Redesigning a two-helix binder for acetylglutamate kinase, one step at a time

The target is acetylglutamate kinase from Lactobacillaceae, an enzyme of arginine biosynthesis; the sequence used here may be one domain of it: MKSHPVIIKIGGNTIPNLDQEFYTFLHQLQMQNRSIIIIHGGGPMISSLSEQLHLPVVKKNGIRVTDATTLAIAKMVLLGQAQPLLAQQLSAHGFKVVCKNAAMNHLLTGQAIDQATYGSVGTITKVNQTALQTPASQITVLAPLALDDQENWLNVNADEAAATIATLIHAEKLYLMTDVAGVLYEGHLISQLNHHLADQLASSHVIRSGMVPKIKAAFKAKTAGVNQVFITNQLCHPGTAIN
The binder is a 63-residue miniprotein, and its starting sequence is: DDDDDDDDDDEEEEEEEEVRREIRKAFYKLRDEFDEPIYTGNPYALYQVYQALRSEIKRRRRR

Computed backbone of the complex, before any changes:
């Protein structure tokens, strides 16, 4: 039986703080002959470089407004800082790493959400599955950027990118990593989350604002047929399983 | 409210604007060098260009 890939999304701030549990879990996946694709964020690093260049950081509705200069900053941070640092961490722990981006063989195609409002921000609409194919002996590290039909770059939310890619390539598992154990209600971990409970929690405004888009991305992937979807801070403890 | 304070403030503001302009010039030059290796997928080349930008920012702020 051909195994389907495991997709792991990590935040940019997580890269320097990956622990031995994370690497042990990756080794176990490879021992099970699983293909691994890691998608990384970089938002705080993008903001930091913008500030160092004395350029404004503008957000509307939680979305980074991405003009041409901000897009250049995002490309440099994601591909020149976050991705190489993650590759170095993985290589130091014995993994063979291949870094990829949307421009390599039209890997990720996207469409702008609302160019007038947000600039060069999009969603992924197509994956070149042949170009993304990852042998079980390697790990693919992938930046959340896409190209539109005119070969223009788009910045993509990393949780949404991971969910959409997982859907399009029929991933076996999707892990959306976060800085807390999972979805928390009044300090308690919700180990199983279905649509009804998620709607109740959203309407009561009791979950962190940053967690809401992650839950949304997780359900999008689950509803689209990804077999297992988790929100967690530790891969060996799946945190919140999406049902 | 003496003239020395006003003159010093204007001169510092002009120098700060010149430093900001020079850092942005370095950024746009290195941005152009950065785009070529994206298509080859060479993370070391991308890292090297990024590190050159970081070095230019540090150098210009240490005057």
């Amino acid at each position: 039986m051909k195994s389907h890939p495991v997709i792991i999304k990590i935040g940019g701030n997580t890269i320097p703080n990956l622990d031995q549990e994370f690497y042990t879990f990756l080794h176990q996946l490879q021992m099970q002959n699983r293909s691994i694709i890691i998608i990384h964020g970089g938002g705080p690093m993008i903001s930091s470089l913008s500030e160092q260049l004395h350029l404004p950081v503008v957000k509307k509705n939680g979305i980074r407004v991405t003009d041409a200069t901000t897009l250049a900053i995002a490309k440099m941070v994601l591909l020149g800082q976050a991705q190489p640092l993650l590759a170095q961490q993985l290589s130091a722990h014995g993994f063979k790493v291949v870094c990829k981006n949307a421009a390599m063989n039209h890997l990720l195609t996207g469409q702008a959400i609302d160019q007038a409002t947000y600039g060069s921000v999009g969603t992924i609409t197509k994956v070149n599955q042949t170009a993304l194919q990852t042998p079980a002996s390697q790990i693919t590290v992938l930046a959340p950027l896409a190209l539109d039909d005119q070969e223009n770059w788009l910045n993509v939310n990393a949780d949404e990118a991971a969910a959409t890619i997982a859907t399009l390539i029929h991933a076996e598992k999707l892990y959306l990593m976060t800085d807390v154990a999972g979805v928390l209600y009044e300090g308690h971990l919700i180990s199983q989350l279905n649509h009804h409970l998620a709607d109740q929690l959203a309407s009561s405004h009791v979950i962190r604002s940053g967690m809401v888009p992650k839950i949304k991305a997780a359900f999008k992937a689950k509803t689209a047929g990804v077999n297992q979807v988790f929100i967690t801070n530790q891969l060996c403890h799946p945190g919140t399983a999406i049902n | 409210d003496d003239d020395d304070d006003d003159d010093d403030d204007d001169e510092e503001e002009e120098e700060e604007e010149e430093v900001r302009r020079e850092i942005r010039k370095a950024f746009y030059k290195l941005r152009d060098e950065f785009d070529e290796p994206i298509y080859t997928g060479n993370p070391y080349a991308l890292y090297q260009v990024y590190q050159a930008l970081r070095s230019e920012i540090k150098r210009r702020r240490r005057r």

The binder meets the target through two helices. Helix 1 runs along target helix residues such as Leu53, Thr69, Ala72, Ile73 and Met76, and its far end approaches Asn101, Ala103 and Trp153. Helix 2 covers Leu49, Met76, Leu79, Gly80, Gln81 and Pro84, and reaches Cys99. Most of this surface is greasy, with polar groups around it, including Gln52, His54 and Lys75. Everything below, structures and outcomes alike, is computed; no effect has been checked in the laboratory. Each step changes the best design so far, called the baseline.

Step 1. The changes are F27I, Y28H and Y47L. In the baseline, the binder's Phe27 sits among the target's Leu53, Ala72, Ile73 and Met76. Tyr28 hydrogen-bonds to Thr69 and rests against it, and Tyr47 lies on Pro84. What happens to binding with F27I, Y28H and Y47L is that it goes down sharply, by prediction. The model cannot place this variant reliably, so its new contacts are unknown. One likely factor is the loss of the aromatic ring at 27, which fills a greasy pocket. The starting design remains the baseline.

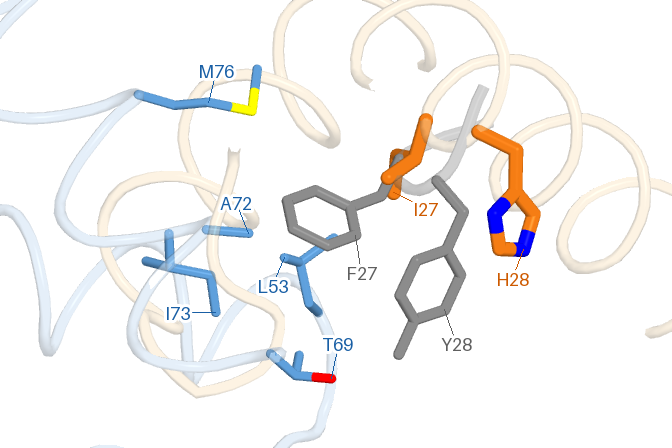
The F27I and Y28H changes laid onto the earlier design's pose, old side chains gray and new ones orange, near the target's Leu53, Thr69, Ala72, Ile73 and Met76 in blue. These views use one predicted model apiece and draw its polar contacts as dashes; the description keeps to bonds found in a majority of the models.

Step 2. The changes are P43V and Y47Q, both on helix 2. Pro43 touches the target's Cys99, and Tyr47 lies on Pro84. Carrying P43V and Y47Q, the binder forms an interaction with the target that is predicted to be far stronger than that of the baseline. Val43 keeps Cys99 and also reaches Pro84, while Gln47 stays against Pro84. Valine's nonpolar side chain probably suits this spot, though the pair was tried together and the credit can't be divided. Both changes are carried forward.

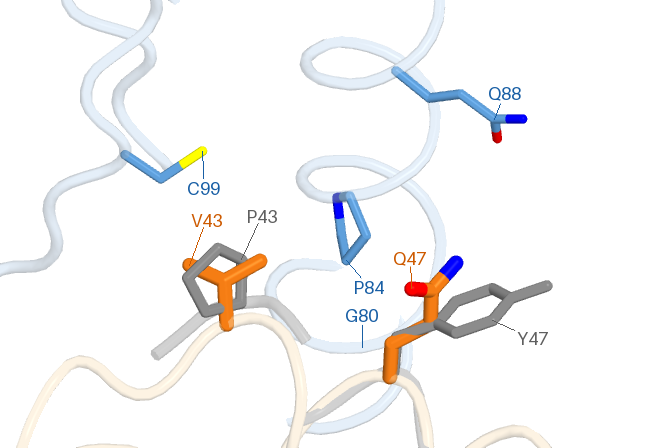
The Y47Q and P43V changes near the target's Gly80, Pro84, Gln88 and Cys99.

Step 3. The changes are L46S and Y50W. Leu46 packs against the target's Leu79. Tyr50 covers Met76, Val77, Gly80 and Gln81, and hydrogen-bonds to Gln81. The affinity of the variant with L46S and Y50W probably sinks far below the baseline. No dependable pose emerges, so the new contacts can't be read. Serine is small and polar, and probably offers Leu79 too little greasy surface; what tryptophan does by itself stays open. The baseline is unchanged.

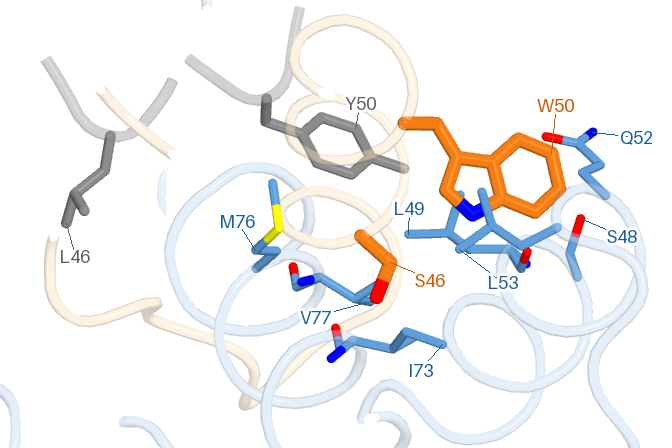
The Y50W and L46S changes laid onto the earlier design's pose, near the target's Ser48, Leu49, Gln52, Leu53, Ile73, Met76 and Val77.

Step 4. The changes are L53A and R54K, neighbors on helix 2. The binder's Leu53 nestles against the target's Leu49 and Met76, and Arg54 hydrogen-bonds to Gln52. The binder is changed by L53A and R54K. What follows for binding is severe impairment, according to the prediction. Again the model is unsure where the binder sits. Alanine probably leaves a gap beside Leu49 and Met76, since it is much smaller than leucine. Neither change is kept.

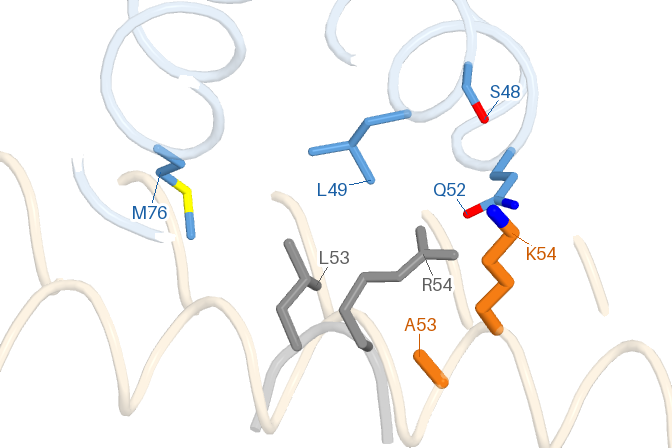
The L53A and R54K changes laid onto the earlier design's pose, near the target's Ser48, Leu49, Gln52 and Met76.

Step 5. The changes are R24N on helix 1 and R61N in the loop after helix 2. Arg24 hydrogen-bonds to the target's backbone at Leu53 and His54 and lies on Leu55. Arg61 hydrogen-bonds to the backbone of Gln52. Together, R24N and R61N probably impair binding, and by a wide margin. The variant's pose is too uncertain to show what replaces those bonds. Asparagine is shorter than arginine and carries no charge, so it may simply fall short. The baseline stands.

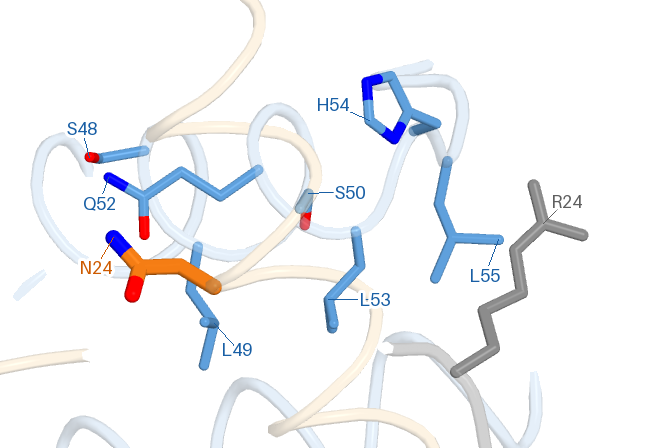
The R24N change laid onto the earlier design's pose, near the target's Ser48, Leu49, Ser50, Gln52, Leu53, His54 and Leu55.

Step 6. The changes are Q47N and R54Y. Gln47 sits on the target's Pro84, and Arg54 hydrogen-bonds to Gln52. What happens to binding with Q47N and R54Y is that it is predicted to drop steeply. The binder can't be positioned with confidence. Asparagine is the shorter relative of glutamine and may reach Pro84 less well, but the tyrosine at 54 could equally be to blame. Both changes are dropped.

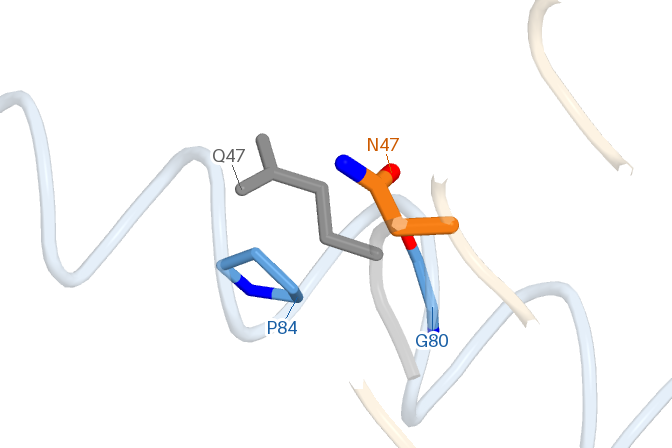
The Q47N change laid onto the earlier design's pose, near the target's Gly80 and Pro84.

Step 7. The changes are I23K, R31A and R62A. Ile23 only grazes the target's Gln52 and Leu53, Arg31 lies on Ala72, and Arg62 has no lasting contact. Carrying I23K, R31A and R62A, the binder forms an interaction with the target that is predicted to be stronger than that of the baseline. Lys23 now hydrogen-bonds to His54, Ala31 makes only slight contact with Ala72 and Met76, and residue 62 still touches nothing steadily. Elsewhere, the binder's Ile57 gains packing on Leu53, while Arg61 loses its bond to Gln52. Lysine probably fits this polar edge better than isoleucine. All three changes join the baseline.

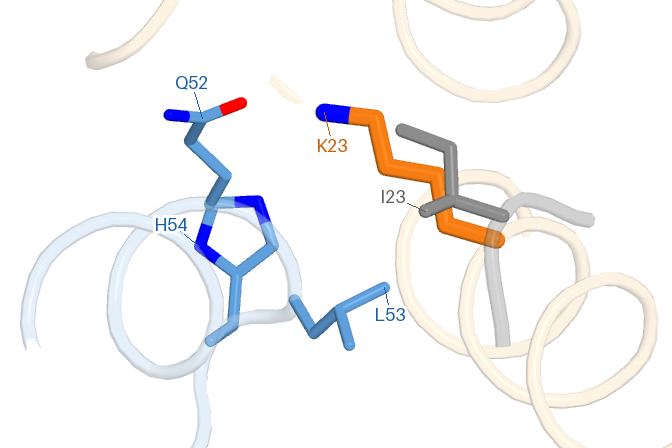
The I23K change near the target's Gln52, Leu53 and His54.

Step 8. The changes are K23A, L46Y and L53S. Lys23 hydrogen-bonds to the target's His54, Leu46 packs on Leu79, and the binder's Leu53 packs on Leu49 and Met76. The affinity of the variant with K23A, L46Y and L53S probably falls far below the baseline. Its pose is unreliable. Serine at 53 is small and polar where the target is greasy, a likely contributor, though three changes at once hide their separate shares. The baseline stays put.

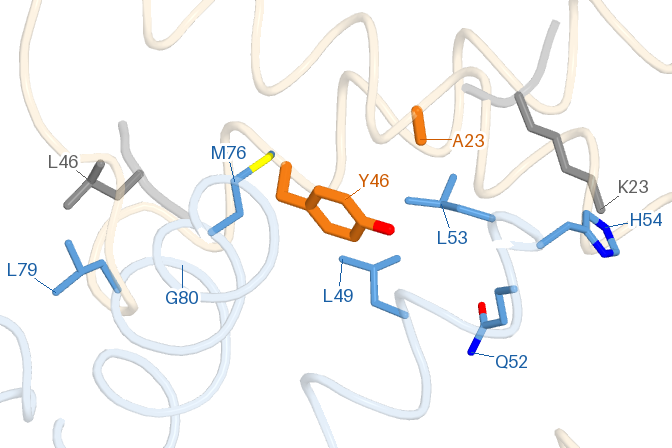
The L46Y and K23A changes laid onto the earlier design's pose, near the target's Leu49, Gln52, Leu53, His54, Met76, Leu79 and Gly80.

Step 9. The changes are Y39A and A52Q. Tyr39, near the end of helix 1, packs on the target's Ala103 and hydrogen-bonds to Trp153. The binder's Ala52 has no steady contact. The binder is changed by Y39A and A52Q. What follows for binding is, by prediction, no clear net effect. Ala39 just brushes Ala103 and Met104, and Gln52 of the binder still finds no steady partner. The tyrosine's contacts are probably worth little here, unless the glutamine quietly compensates. Neither change is adopted.

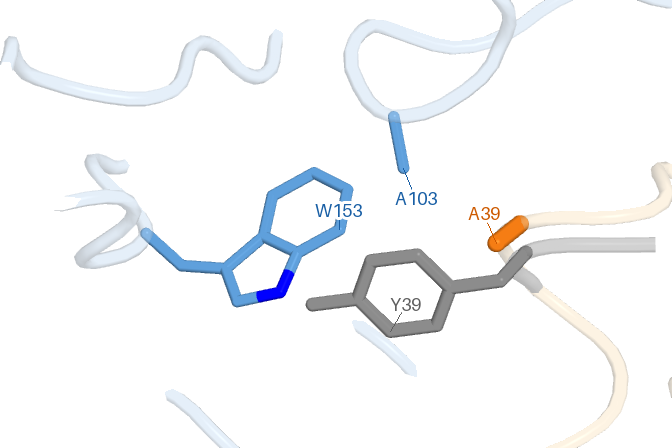
The Y39A change near the target's Ala103 and Trp153.

Step 10. The changes are R24L, Y28H and L46Q. Arg24 hydrogen-bonds to the backbone of the target's Leu53 and lies on Leu55, Tyr28 bonds to and packs on Thr69, and Leu46 packs on Leu79. In combination, R24L, Y28H and L46Q probably impair binding, plainly though not drastically. Leu24 keeps Leu55 but cannot hydrogen-bond through its side chain. His28 still packs on Thr69 without the bond, and Gln46 adds a bond to Leu79's backbone. Tyr39 also gains packing on Trp153. The lost polar contacts at 24 and 28 probably outweigh the gains. The baseline holds.

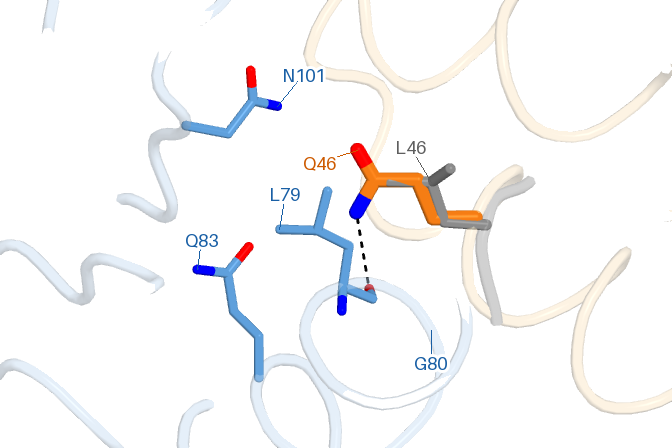
The L46Q change near the target's Leu79, Gly80, Gln83 and Asn101.

Step 11. The changes are E15Q and R24Y. Glu15 has no steady contact, while Arg24 bonds to the backbone of the target's Leu53 and rests on Leu55. What happens to binding with E15Q and R24Y is that it is predicted to go down sharply. Tyr24 keeps both contacts and adds packing on Leu53, and Gln15 still touches nothing steadily. But Arg20 and Lys23 lose His54, and Phe27 loses Met76. The bulky ring may disturb its neighbors. Arg24 and Glu15 stay.

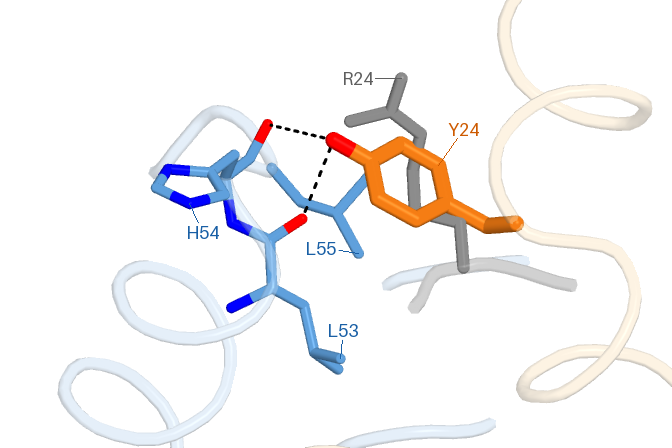
The R24Y change near the target's Leu53, His54 and Leu55.

Step 12. The changes are V43P and Q47Y, which restore the starting residues at both positions. Val43 packs on the target's Pro84 and Cys99, and Gln47 packs on Pro84. Carrying V43P and Q47Y, the binder forms an interaction with the target that is predicted to be far weaker than that of the baseline. The pose is no longer dependable. This agrees with step 2, and valine's broader greasy contact is a probable part of the reason. Val43 and Gln47 remain.

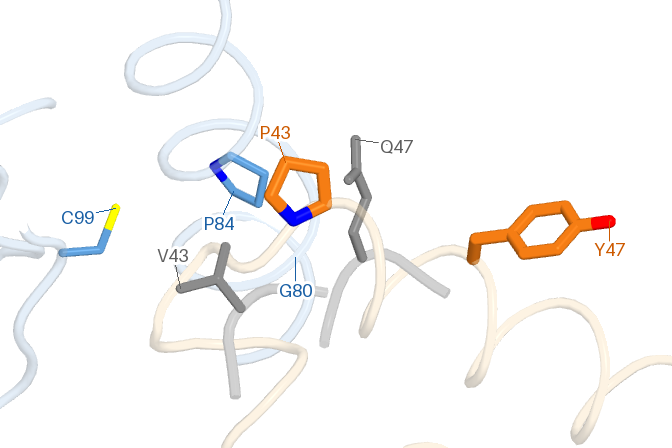
The V43P and Q47Y changes laid onto the earlier design's pose, near the target's Gly80, Pro84 and Cys99.

Step 13. The changes are F27T and I57V. Phe27 fills the space among the target's Leu53, Ala72, Ile73 and Met76, and Ile57 packs on Leu53. The affinity of the variant with F27T and I57V probably sinks well below the baseline. No trustworthy pose is found. Threonine is smaller and more polar than phenylalanine, so it probably fills the greasy pocket poorly; the milder swap at 57 can't be judged separately. The baseline is kept.

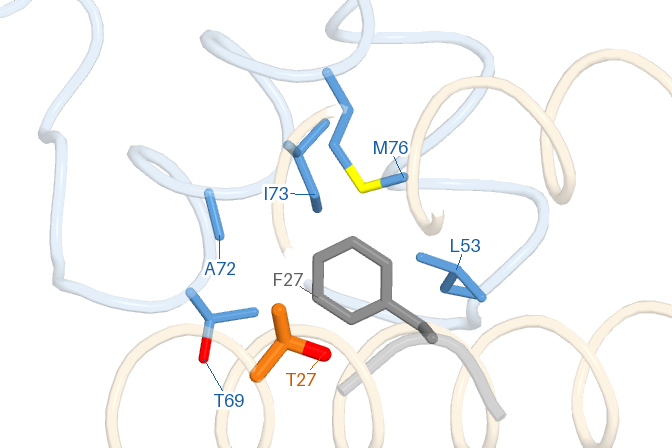
The F27T change laid onto the earlier design's pose, near the target's Leu53, Thr69, Ala72, Ile73 and Met76.

Step 14. The changes are E15L and L46M. Glu15 has no steady contact, and Leu46 packs on the target's Leu79. The binder is changed by E15L and L46M. What follows for binding is marked impairment, by prediction. Yet Met46 still packs on Leu79, and Leu15 touches nothing steadily. The contacts don't explain this loss. Neither change goes forward.

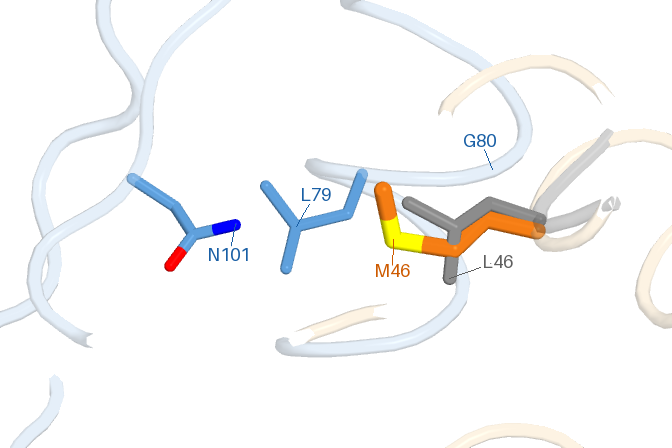
The L46M change near the target's Leu79, Gly80 and Asn101.

Step 15. The changes are F34M and R54Q. Phe34 spreads over the target's Lys75, Met76, Leu79 and Gly80, and Arg54 hydrogen-bonds to Gln52. As a pair, F34M and R54Q probably improve binding. Met34 packs on Met76 alone, and Gln54 keeps its bond to Gln52. Around them, Gln47 gains a bond to Gln88, Val49 packs on Met76, and Ile57 reaches Gln52. In exchange, Asp35 loses its salt bridge with Lys75, Tyr39 its bond to Trp153, and Tyr50 its packing on Val77. Slimmer, flexible methionine may let helix 2 settle closer. Both changes enter the baseline.

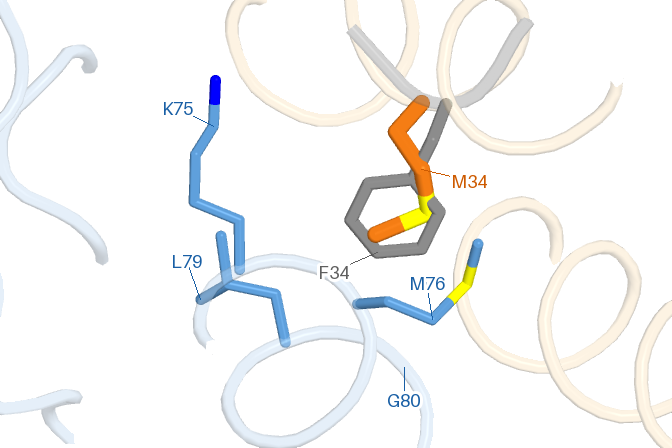
The F34M change near the target's Lys75, Met76, Leu79 and Gly80.

Step 16. The changes are L46K and Y50F. Leu46 packs on the target's Leu79, and Tyr50 covers Met76, Gly80 and Gln81 while hydrogen-bonding to Gln81. What happens to binding with L46K and Y50F is that it is expected to fall steeply. The model gives no reliable placement. Phenylalanine lacks tyrosine's hydroxyl and so cannot make that side-chain bond to Gln81, a likely part of the loss alongside the charge brought to Leu79. Leu46 and Tyr50 stay.

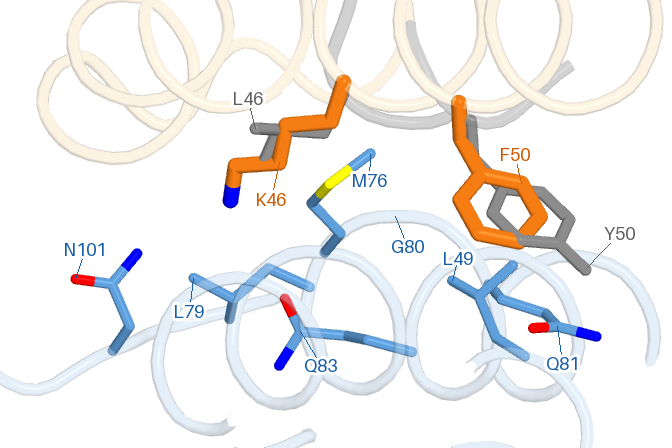
The Y50F and L46K changes near the target's Leu49, Met76, Leu79, Gly80, Gln81, Gln83 and Asn101.

The baseline from step 15 is therefore the best design overall, predicted to bind far better than the start. It carries I23K, R31A, F34M, P43V, Y47Q, R54Q and R62A: DDDDDDDDDDEEEEEEEEVRREKRKAFYKLADEMDEPIYTGNVYALQQVYQALQSEIKRRRAR

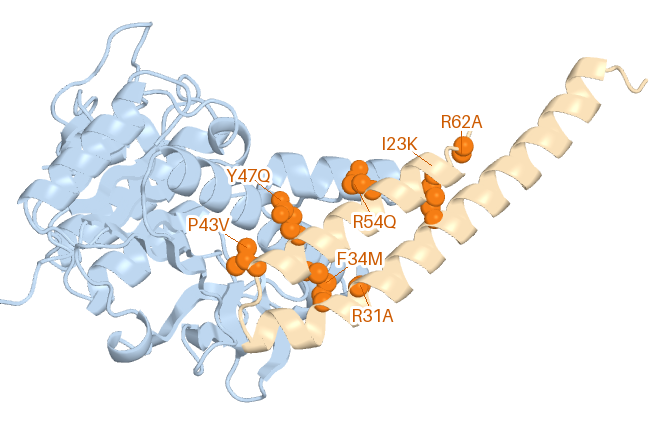
The whole final complex, target in pale blue and binder in pale orange, with the side chains that differ from the start shown as orange spheres.

What does this target want from a binder? The predictions favor a greasy core with well-placed polar contacts around it. On helix 1, position 27 calls for phenylalanine against Leu53, Ala72, Ile73 and Met76; isoleucine and threonine both appear in losing sets. Position 24 favors arginine, since asparagine, leucine and tyrosine all come with losses, even when the tyrosine keeps the backbone bond. Tyr28 seems worth keeping for Thr69, and Lys23 for His54. Position 34 accepts methionine, and Tyr39 looks dispensable.

On helix 2, leucine is the safest choice at 46: serine, tyrosine, glutamine, methionine and lysine all sit in weaker variants, though never alone. The residue at 53 should stay large and nonpolar, as leucine is, for Leu49 and Met76. Val43 and Gln47 work as a pair near Pro84 and Cys99, and tyrosine at 50 offers both a ring and a bond to Gln81. At 54, glutamine can hold Gln52 without arginine's charge. The things to avoid are small or polar residues facing the greasy pockets, and swaps at 24 that give up arginine. Because every step combined changes, these remain leanings of the model, not settled rules for single residues.